# Substitutions in a minibinder against a bacterial GFA family protein

Target, a bacterial GFA family protein: MSQLEGGCACGAVRYRLKSGPMFVHCCHCSDCQRQVGSAFVINALIETDRIEVLAGEIAPTAMPTDSGRPHLVYRCTGCGTTIWSDYGDRKVMSFLRATTLDDRAALSPDVHIFTRSKLPWVELPDGVRAYDVYYDMQKEWPAESLARREALLGPGR

Starting binder, 66 residues: QLSKEELADRLEHELSHADTREEAIEMLENWLKKGLITEEQFRVRKAYLEENEYTPYPFLKWIKKQ

The two are predicted to dock like this:
């Protein structure tokens, strides 16, 4: 079982992943850009119980939504570095900030999404799978990852 | 206050997190209540959700036909 370790900017929070993620997004939407203060955010979609917190304190901050669902962003209580987020308070699935891993290149994006809002000075790698908004999960996810999601969230109906 | 483009990103990003038809319909209802979509948009999108098998990000096939 591979182990990936990471933490917050101040070093108080340390975590490890018990496995690789189901899928990795690079999101260029304007909401993500504002939330993280960057041109994009790289989220590794993973079962929450596969994120093992080794040290430090993490707490949620509620971000605004218009959906009626909560958007909880889990951050180091000391420095505010976001470690993962949970849209809808699913509790069981998390969007881990991949660049908080010690090896920041360990989890490359499987797809780029919301590229209609990509900043003009950002160039995408040749041949990368990229979508102007979103994509067909059944087409893009490996079968093993779809099985993990179904076990976690049900058949998506 | 969000621009039209920012609002579109907000709403479509939120929709990408709807795991069930019921969640997607609830999002549409909240957006309608807040005046973020029109009554026509609500009726058309809700009818699509009710008439089709639900998939994550349910309007992808409809958007591709446009």
């Amino acid at each position: 079982m591979s182990q990936l370790e990471g933490g917050c900017a101040c070093g108080a929070v340390r975590y490890r992943l018990k496995s690789g993620p189901m899928f990795v997004h690079c999101c260029h939407c304007s909401d993500c850009q504002r939330q993280v203060g960057s041109a994009f955010v790289i989220n590794a979609l993973i079962e929450t119980d596969r994120i093992e917190v080794l040290a430090g304190e993490i707490a949620p901050t509620a971000m605004p939504t218009d959906s009626g669902r909560p958007h909880l962003v889990y951050r180091c209580t000391g420095c505010g570095t976001t470690i993962w987020s949970d849209y809808g308070d699913r509790k069981v699935m998390s969007f881990l900030r991949a660049t908080t891993l010690d090896d920041r290149a360990a989890l490359s994006p499987d797809v780029h999404i919301f590229t209609r809002s990509k900043l003009p000075w950002v160039e995408l790698p040749d041949g990368v799978r990229a979508y102007d908004v979103y994509y067909d999960m059944q087409k893009e996810w490996p079968a093993e990852s779809l099985a993990r999601r179904e076990a976690l969230l049900g058949p998506g109906r | 206050q969000l621009s039209k483009e920012e609002l579109a990103d907000r709403l479509e990003h939120e929709l990408s997190h709807a795991d069930t038809r019921e969640e997607a319909i609830e999002m549409l209802e909240n957006w309608l209540k807040k005046g973020l979509i029109t009554e026509e948009q609500f009726r058309v999108r809700k009818a699509y959700l009710e008439e089709n098998e639900y998939t994550p990000y349910p309007f992808l096939k409809w958007i591709k036909k446009q």

The binder's first helix lies along a charged patch of the target that includes Arg34, Asp31, Arg116 and Arg90, with the aromatic Phe114, Tyr87 and Phe95 among them. Helix 2 meets the target loop from Thr65 to Arg69, and helix 4 rests near target Tyr134. All complexes here are predicted structures, and every effect on binding is computed from them rather than measured. Each design is compared with the parent, the best sequence up to that point.

## Design 1: T20I+W62M

In this binder, T20I+W62M is predicted to boost binding. Thr20, in the loop after helix 1, only grazes target Arg157, whereas Ile20 packs against it, plausibly using the hydrocarbon stretch of the arginine side chain. Position 62 in helix 4 has no lasting target contact as Trp or Met. The new packing may explain the gain, but neither substitution is tested alone. Both carry forward into the new parent.

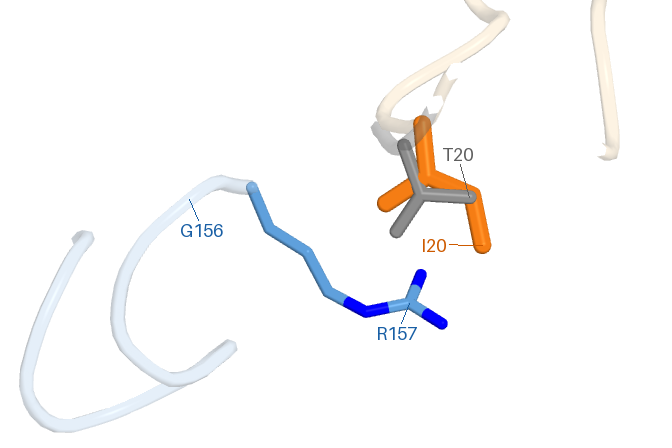
T20I beside target Gly156 and Arg157, with the old side chain gray, the new one orange and target residues blue. Dashes in these pictures mark polar contacts in a single prediction; the text follows the consensus of the predictions, so the two can differ.

## Design 2: E12D+W31F

The complex with the binder bearing E12D+W31F is likely about as tight as with the parent. In helix 1, the shorter Asp12 keeps the salt bridge to target Arg116 and the packing on Phe114, and also touches Val133. In helix 2, Phe31 covers target Asp66 and Ser67 as Trp31 does. Both substitutions preserve the local chemistry, and the parent stays.

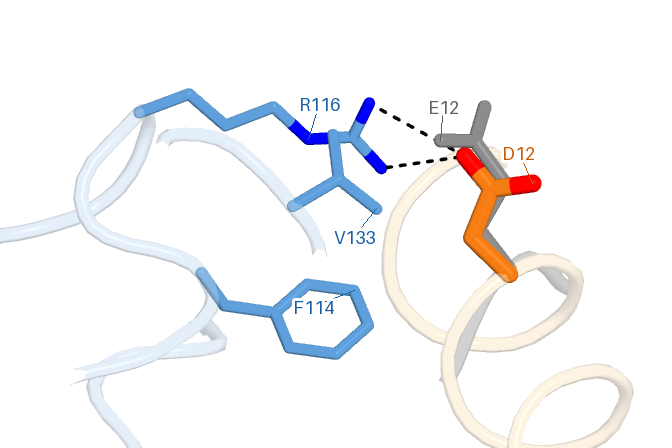
E12D with target Phe114, Arg116 and Val133.

## Design 3: D9S+E12L

The modeled complex suggests that D9S+E12L greatly loosens binding. Asp9 in helix 1 packs on target Cys29, hydrogen-bonds to Ser30 and Ser117, and forms a salt bridge with Arg116. Ser9 manages only a hydrogen bond to Arg116. Leu12 packs on target Phe114 and Val133 but cannot pair with a charge. Arg116 thus loses its acidic partners, a likely cause of the drop. The parent is kept.

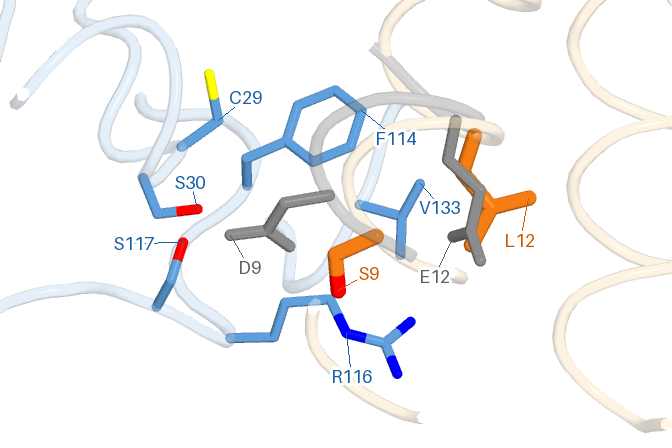
D9S+E12L with target Cys29, Ser30, Phe114, Arg116, Ser117 and Val133.

## Design 4: E23N+E26V

Computed for E23N+E26V: much weaker binding, with no reliable placement of the binder. In the parent's helix 2, Glu23 forms salt bridges with target Arg69 and Arg157, and Glu26 also pairs with Arg69. Removing both negative charges probably leaves these arginines poorly matched, although the new contacts cannot be read. Neither substitution is retained.

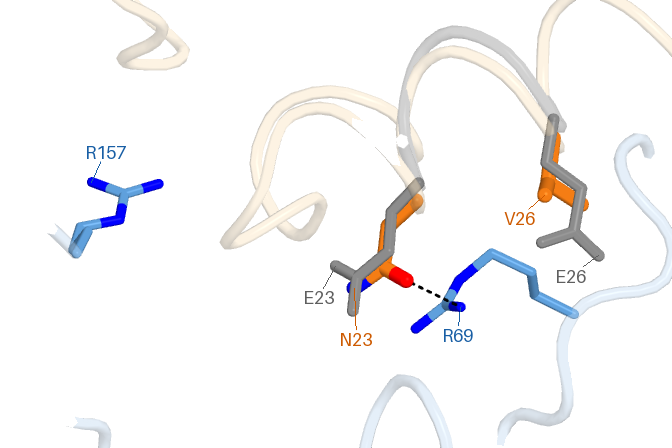
E23N+E26V with target Arg69 and Arg157.

## Design 5: D19Q+Y57I

D19Q+Y57I likely disfavors complex formation strongly, and the predicted pose is too uncertain to interpret. In the parent, loop residue Asp19 forms salt bridges with target Arg90 and Arg149, while Tyr57 in helix 4 lies on target Tyr134, Tyr135 and Asp136. Gln lacks the charge and Ile the broad ring, so either could be responsible. The parent stays.

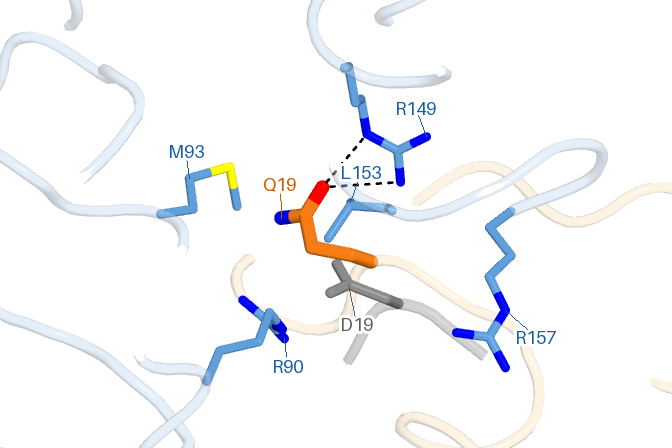
D19Q with target Arg90, Met93, Arg149, Leu153 and Arg157.

## Design 6: I20V+E26P

I20V+E26P is expected to render the binder far less potent at binding the target. Val20 still packs on target Arg157, but Pro26 gives up the salt bridge to Arg69. Proline also lacks the backbone NH that a helix needs and may distort helix 2, whose Trp31 and Lys34 lose packing on target Ser67 and Asp66, respectively. The pair is dropped.

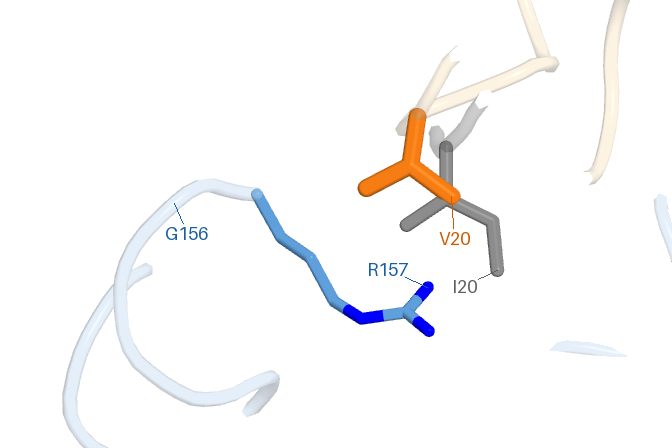
I20V with target Gly156 and Arg157.

## Design 7: D19N+Y57N

In this binder, D19N+Y57N sharply reduces predicted binding. Asn19 hydrogen-bonds to target Arg149 and the Leu153 backbone, but the salt bridges of Asp19 are gone. Asn57 touches only target Tyr134, where Tyr57 also reaches Tyr135 and Asp136. As in design 5, the charge and the ring leave together, so their contributions cannot be separated. The parent is unchanged.

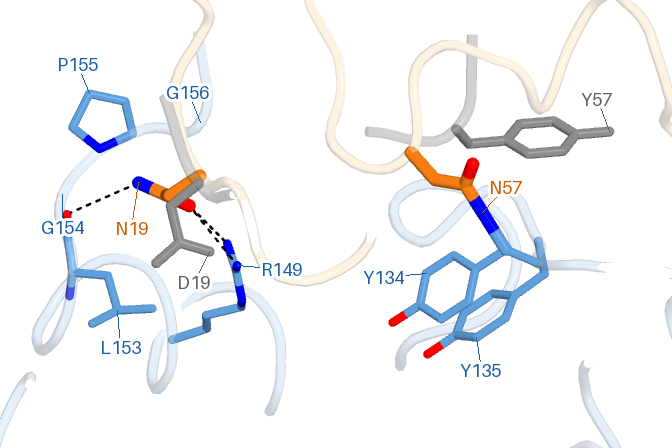
D19N+Y57N with target Tyr134, Tyr135, Arg149 and the stretch from Leu153 to Gly156.

## Design 8: E6T+R10V+I20Y

The complex with the binder bearing E6T+R10V+I20Y is likely much looser than with the parent. In helix 1, Thr6 loses the salt bridge to target Arg34. Val10 still packs on target Asp31 but lacks the pairing of Arg10 with Asp66. Tyr20 keeps the Arg157 contact and adds a hydrogen bond to the target's Leu153 backbone. Lost charge pairing along helix 1, which extends to binder Glu12 and target Arg116, may outweigh that addition. None of the three carries forward.

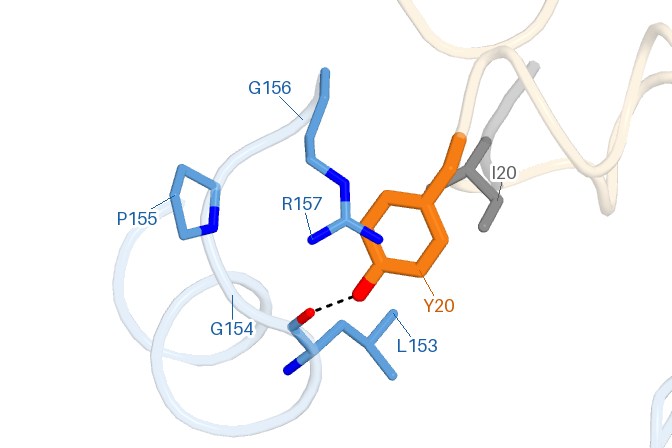
I20Y with the target stretch from Leu153 to Arg157.

## Design 9: I20K+Y57K

The modeled complex suggests that I20K+Y57K loosens binding considerably. Lys20 packs on target Arg157 as Ile20 does, but brings a positive charge near it. Lys57 makes no sustained contact, abandoning the target surface from Tyr134 to Asp136. Both repulsion and lost aromatic packing are plausible causes. The parent stays.

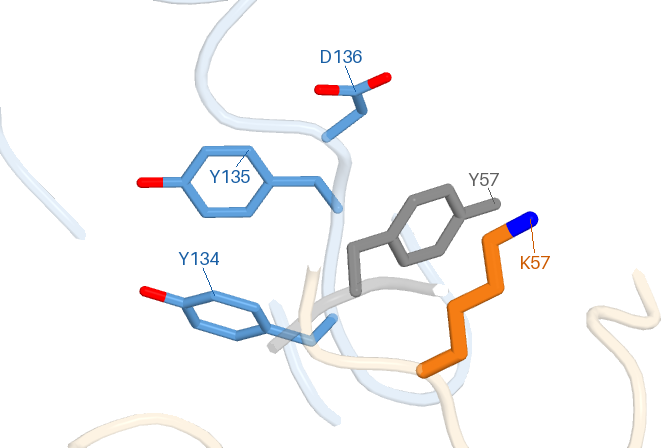
Y57K with target Tyr134, Tyr135 and Asp136.

## Design 10: R10K+H17Y+W31K

Computed for R10K+H17Y+W31K: far weaker binding, without a trustworthy pose. In the parent, Arg10 pairs with target Asp66, His17 at the end of helix 1 packs on target Tyr87 and Phe95, and Trp31 covers target Asp66 and Ser67. The larger Tyr17 may crowd its site, and Lys31 removes a ring that may also support the binder's fold, but no single cause can be assigned. The design is set aside.

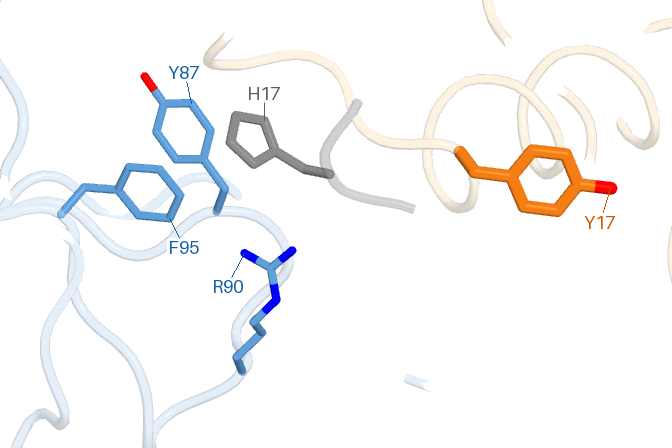
H17Y, overlaid on the parent's pose, with target Tyr87, Arg90 and Phe95.

## Design 11: E14Y+L36Y

E14Y+L36Y likely disfavors complex formation by a wide margin. Glu14 in helix 1 hydrogen-bonds to the side chain and backbone of target Ser67, despite lying near the like-charged Asp66. Tyr14 instead hydrogen-bonds to target Gln35 and His71 and packs on Thr65, His71 and Tyr87. Tyr36, in the loop after helix 2, keeps the packing of Leu36 on target Asp66 and adds a hydrogen bond. These new contacts do not explain the loss, though releasing Ser67 or fitting in bulkier rings might. The parent is kept.

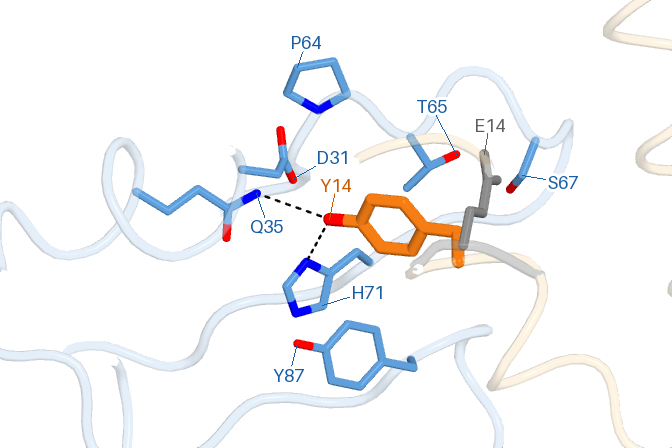
E14Y with target Asp31, Gln35, Pro64, Thr65, Ser67, His71 and Tyr87.

## Design 12: E23K+N30D+L36K

E23K+N30D+L36K is predicted to render the binder much less potent at binding, and no dependable pose emerges. Lys23 reverses a charge that pairs with target Arg69 and Arg157 in the parent. Asp30 replaces a helix 2 amide that hydrogen-bonds to the target's Ser67 backbone, and Lys36 replaces the leucine on target Asp66. Repulsion at position 23 is a reasonable suspect but is not isolated. The parent stays.

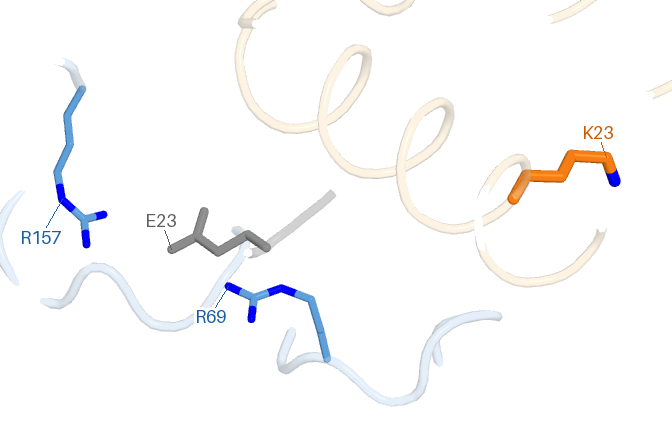
E23K, overlaid on the parent's pose, with target Arg69 and Arg157.

## Design 13: E12D+K61Q

In this binder, E12D+K61Q boosts predicted binding. Asp12 again keeps the contacts with target Phe114 and Arg116, and position 61 in helix 4 stays off the target as Lys or Gln. Elsewhere, the binder's Ala8 backbone gains a hydrogen bond to Arg116, as in design 2, and His17 gains one to target Arg90. The shorter acid may seat helix 1 more closely, but design 2 shows no net gain, so E12D alone cannot take the credit. This design becomes the parent.

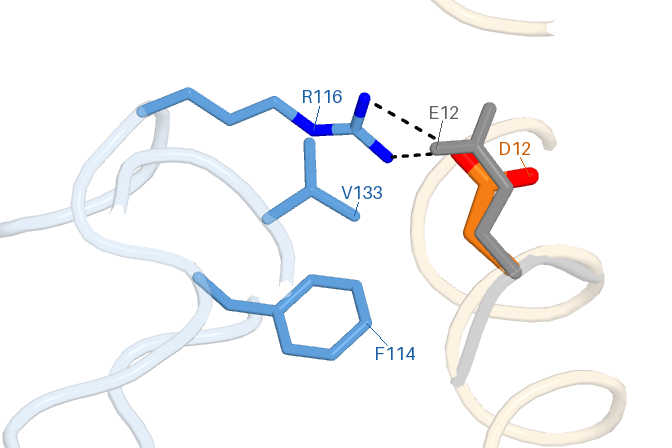
E12D with target Phe114, Arg116 and Val133.

## Design 14: W31F+Y48F+P58E

The complex with the binder bearing W31F+Y48F+P58E is likely tighter than with the parent. Phe31 retains the packing on target Asp66 and Ser67. Position 48 in helix 3 and position 58 in helix 4 have no persistent target contact before or after. Binder Pro56 gains packing on target Tyr134, perhaps because removing the nearby proline lets helix 4 settle differently. Direct contacts otherwise explain little. All three substitutions carry forward.

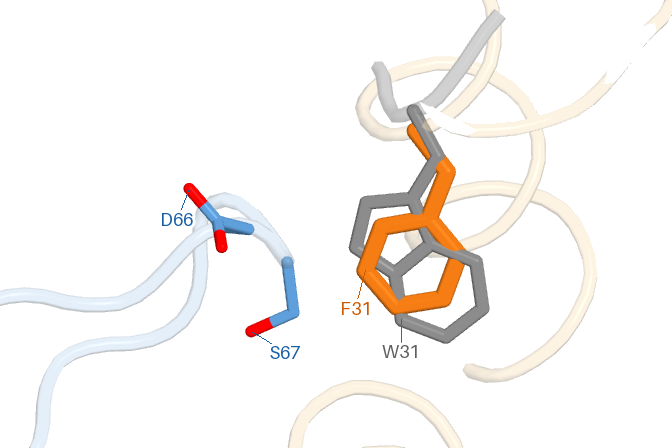
W31F with target Asp66 and Ser67.

## Design 15: H17I+L36D

The modeled complex suggests that H17I+L36D loosens binding severely, leaving the binder's position uncertain. In the parent, His17 packs on target Tyr87 and Phe95 and hydrogen-bonds to Arg90. Isoleucine offers neither a flat ring nor a polar side chain. Asp36 would also put a negative charge where Leu36 touches target Asp66. Either change could matter, and the parent stays.

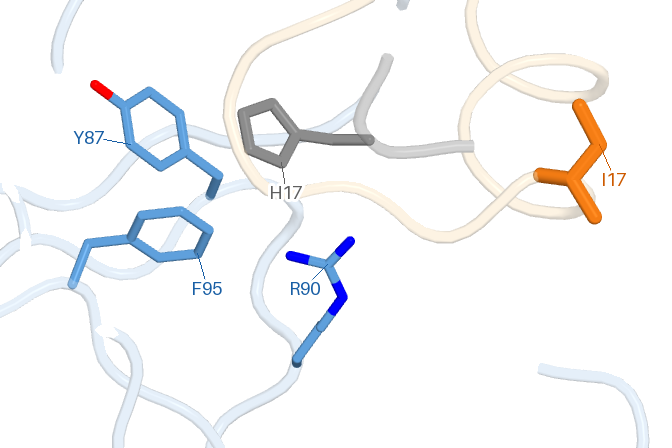
H17I, overlaid on the parent's pose, with target Tyr87, Arg90 and Phe95.

## Design 16: E6Q+E26V

Computed for E6Q+E26V: essentially unaltered binding. Gln6 loses the salt bridge to target Arg34 and only brushes that residue and Ser30. In this parent Glu26 merely skims target Ser67, as does Val26. Both acids therefore appear dispensable here, which points toward E23N in design 4 and away from charge loss at position 6 in design 8, although those designs have an earlier parent. The substitutions are not adopted.

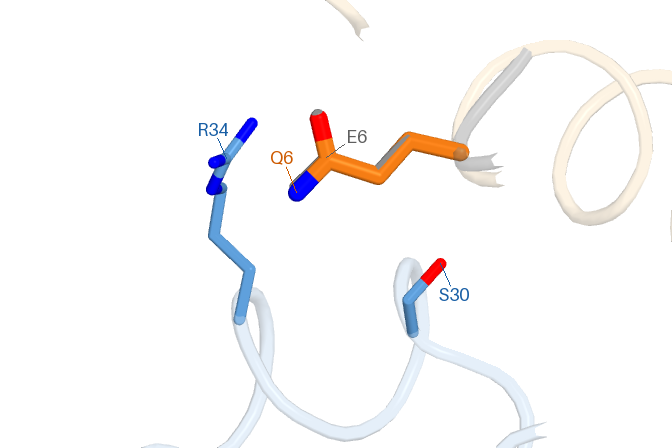
E6Q with target Ser30 and Arg34.

## The best design

Design 14 is the best overall and carries E12D+T20I+W31F+Y48F+P58E+K61Q+W62M. It is predicted to bind far better than the starting binder, with a confidently modeled interface.

Final binder: QLSKEELADRLDHELSHADIREEAIEMLENFLKKGLITEEQFRVRKAFLEENEYTPYEFLQMIKKQ

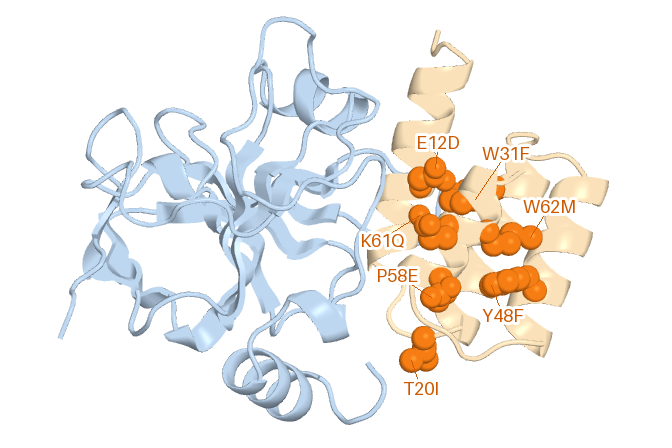
The whole final complex, with the target pale blue, the binder pale orange and the side chains that differ from the start as orange spheres.

## What this target wants from a binder

The predictions favor acids facing the target's arginines: binder Asp9 and Asp12 at Arg116, Asp19 at Arg90 and Arg149, and Glu23 at Arg69 and Arg157. The target's acidic Asp31 and Asp66 are met by binder Arg10, with Lys34 also pairing with Asp66. Binder Glu14 and Asn30 supply hydrogen bonds to target Ser67.

For packing, the models favor binder His13 on target Phe114, His17 on Tyr87 and Phe95, Ile20 on Arg157, an aromatic residue at 31 and Leu36 against Asp66, and Tyr57 across Tyr134 to Asp136. Binder positions 6 and 26 tolerate Gln and Val, and positions 48, 58, 61 and 62 accept changes away from the interface.

The predictions argue against neutralizing or reversing the central acids, replacing His17 or Tyr57, placing tyrosines at 14 and 36 together, and putting proline within helix 2. Because every design combines substitutions, these preferences are inferences from groups of changes. The predicted gains all come from designs that preserve the charge pairs and aromatic contacts while adjusting the residues around them.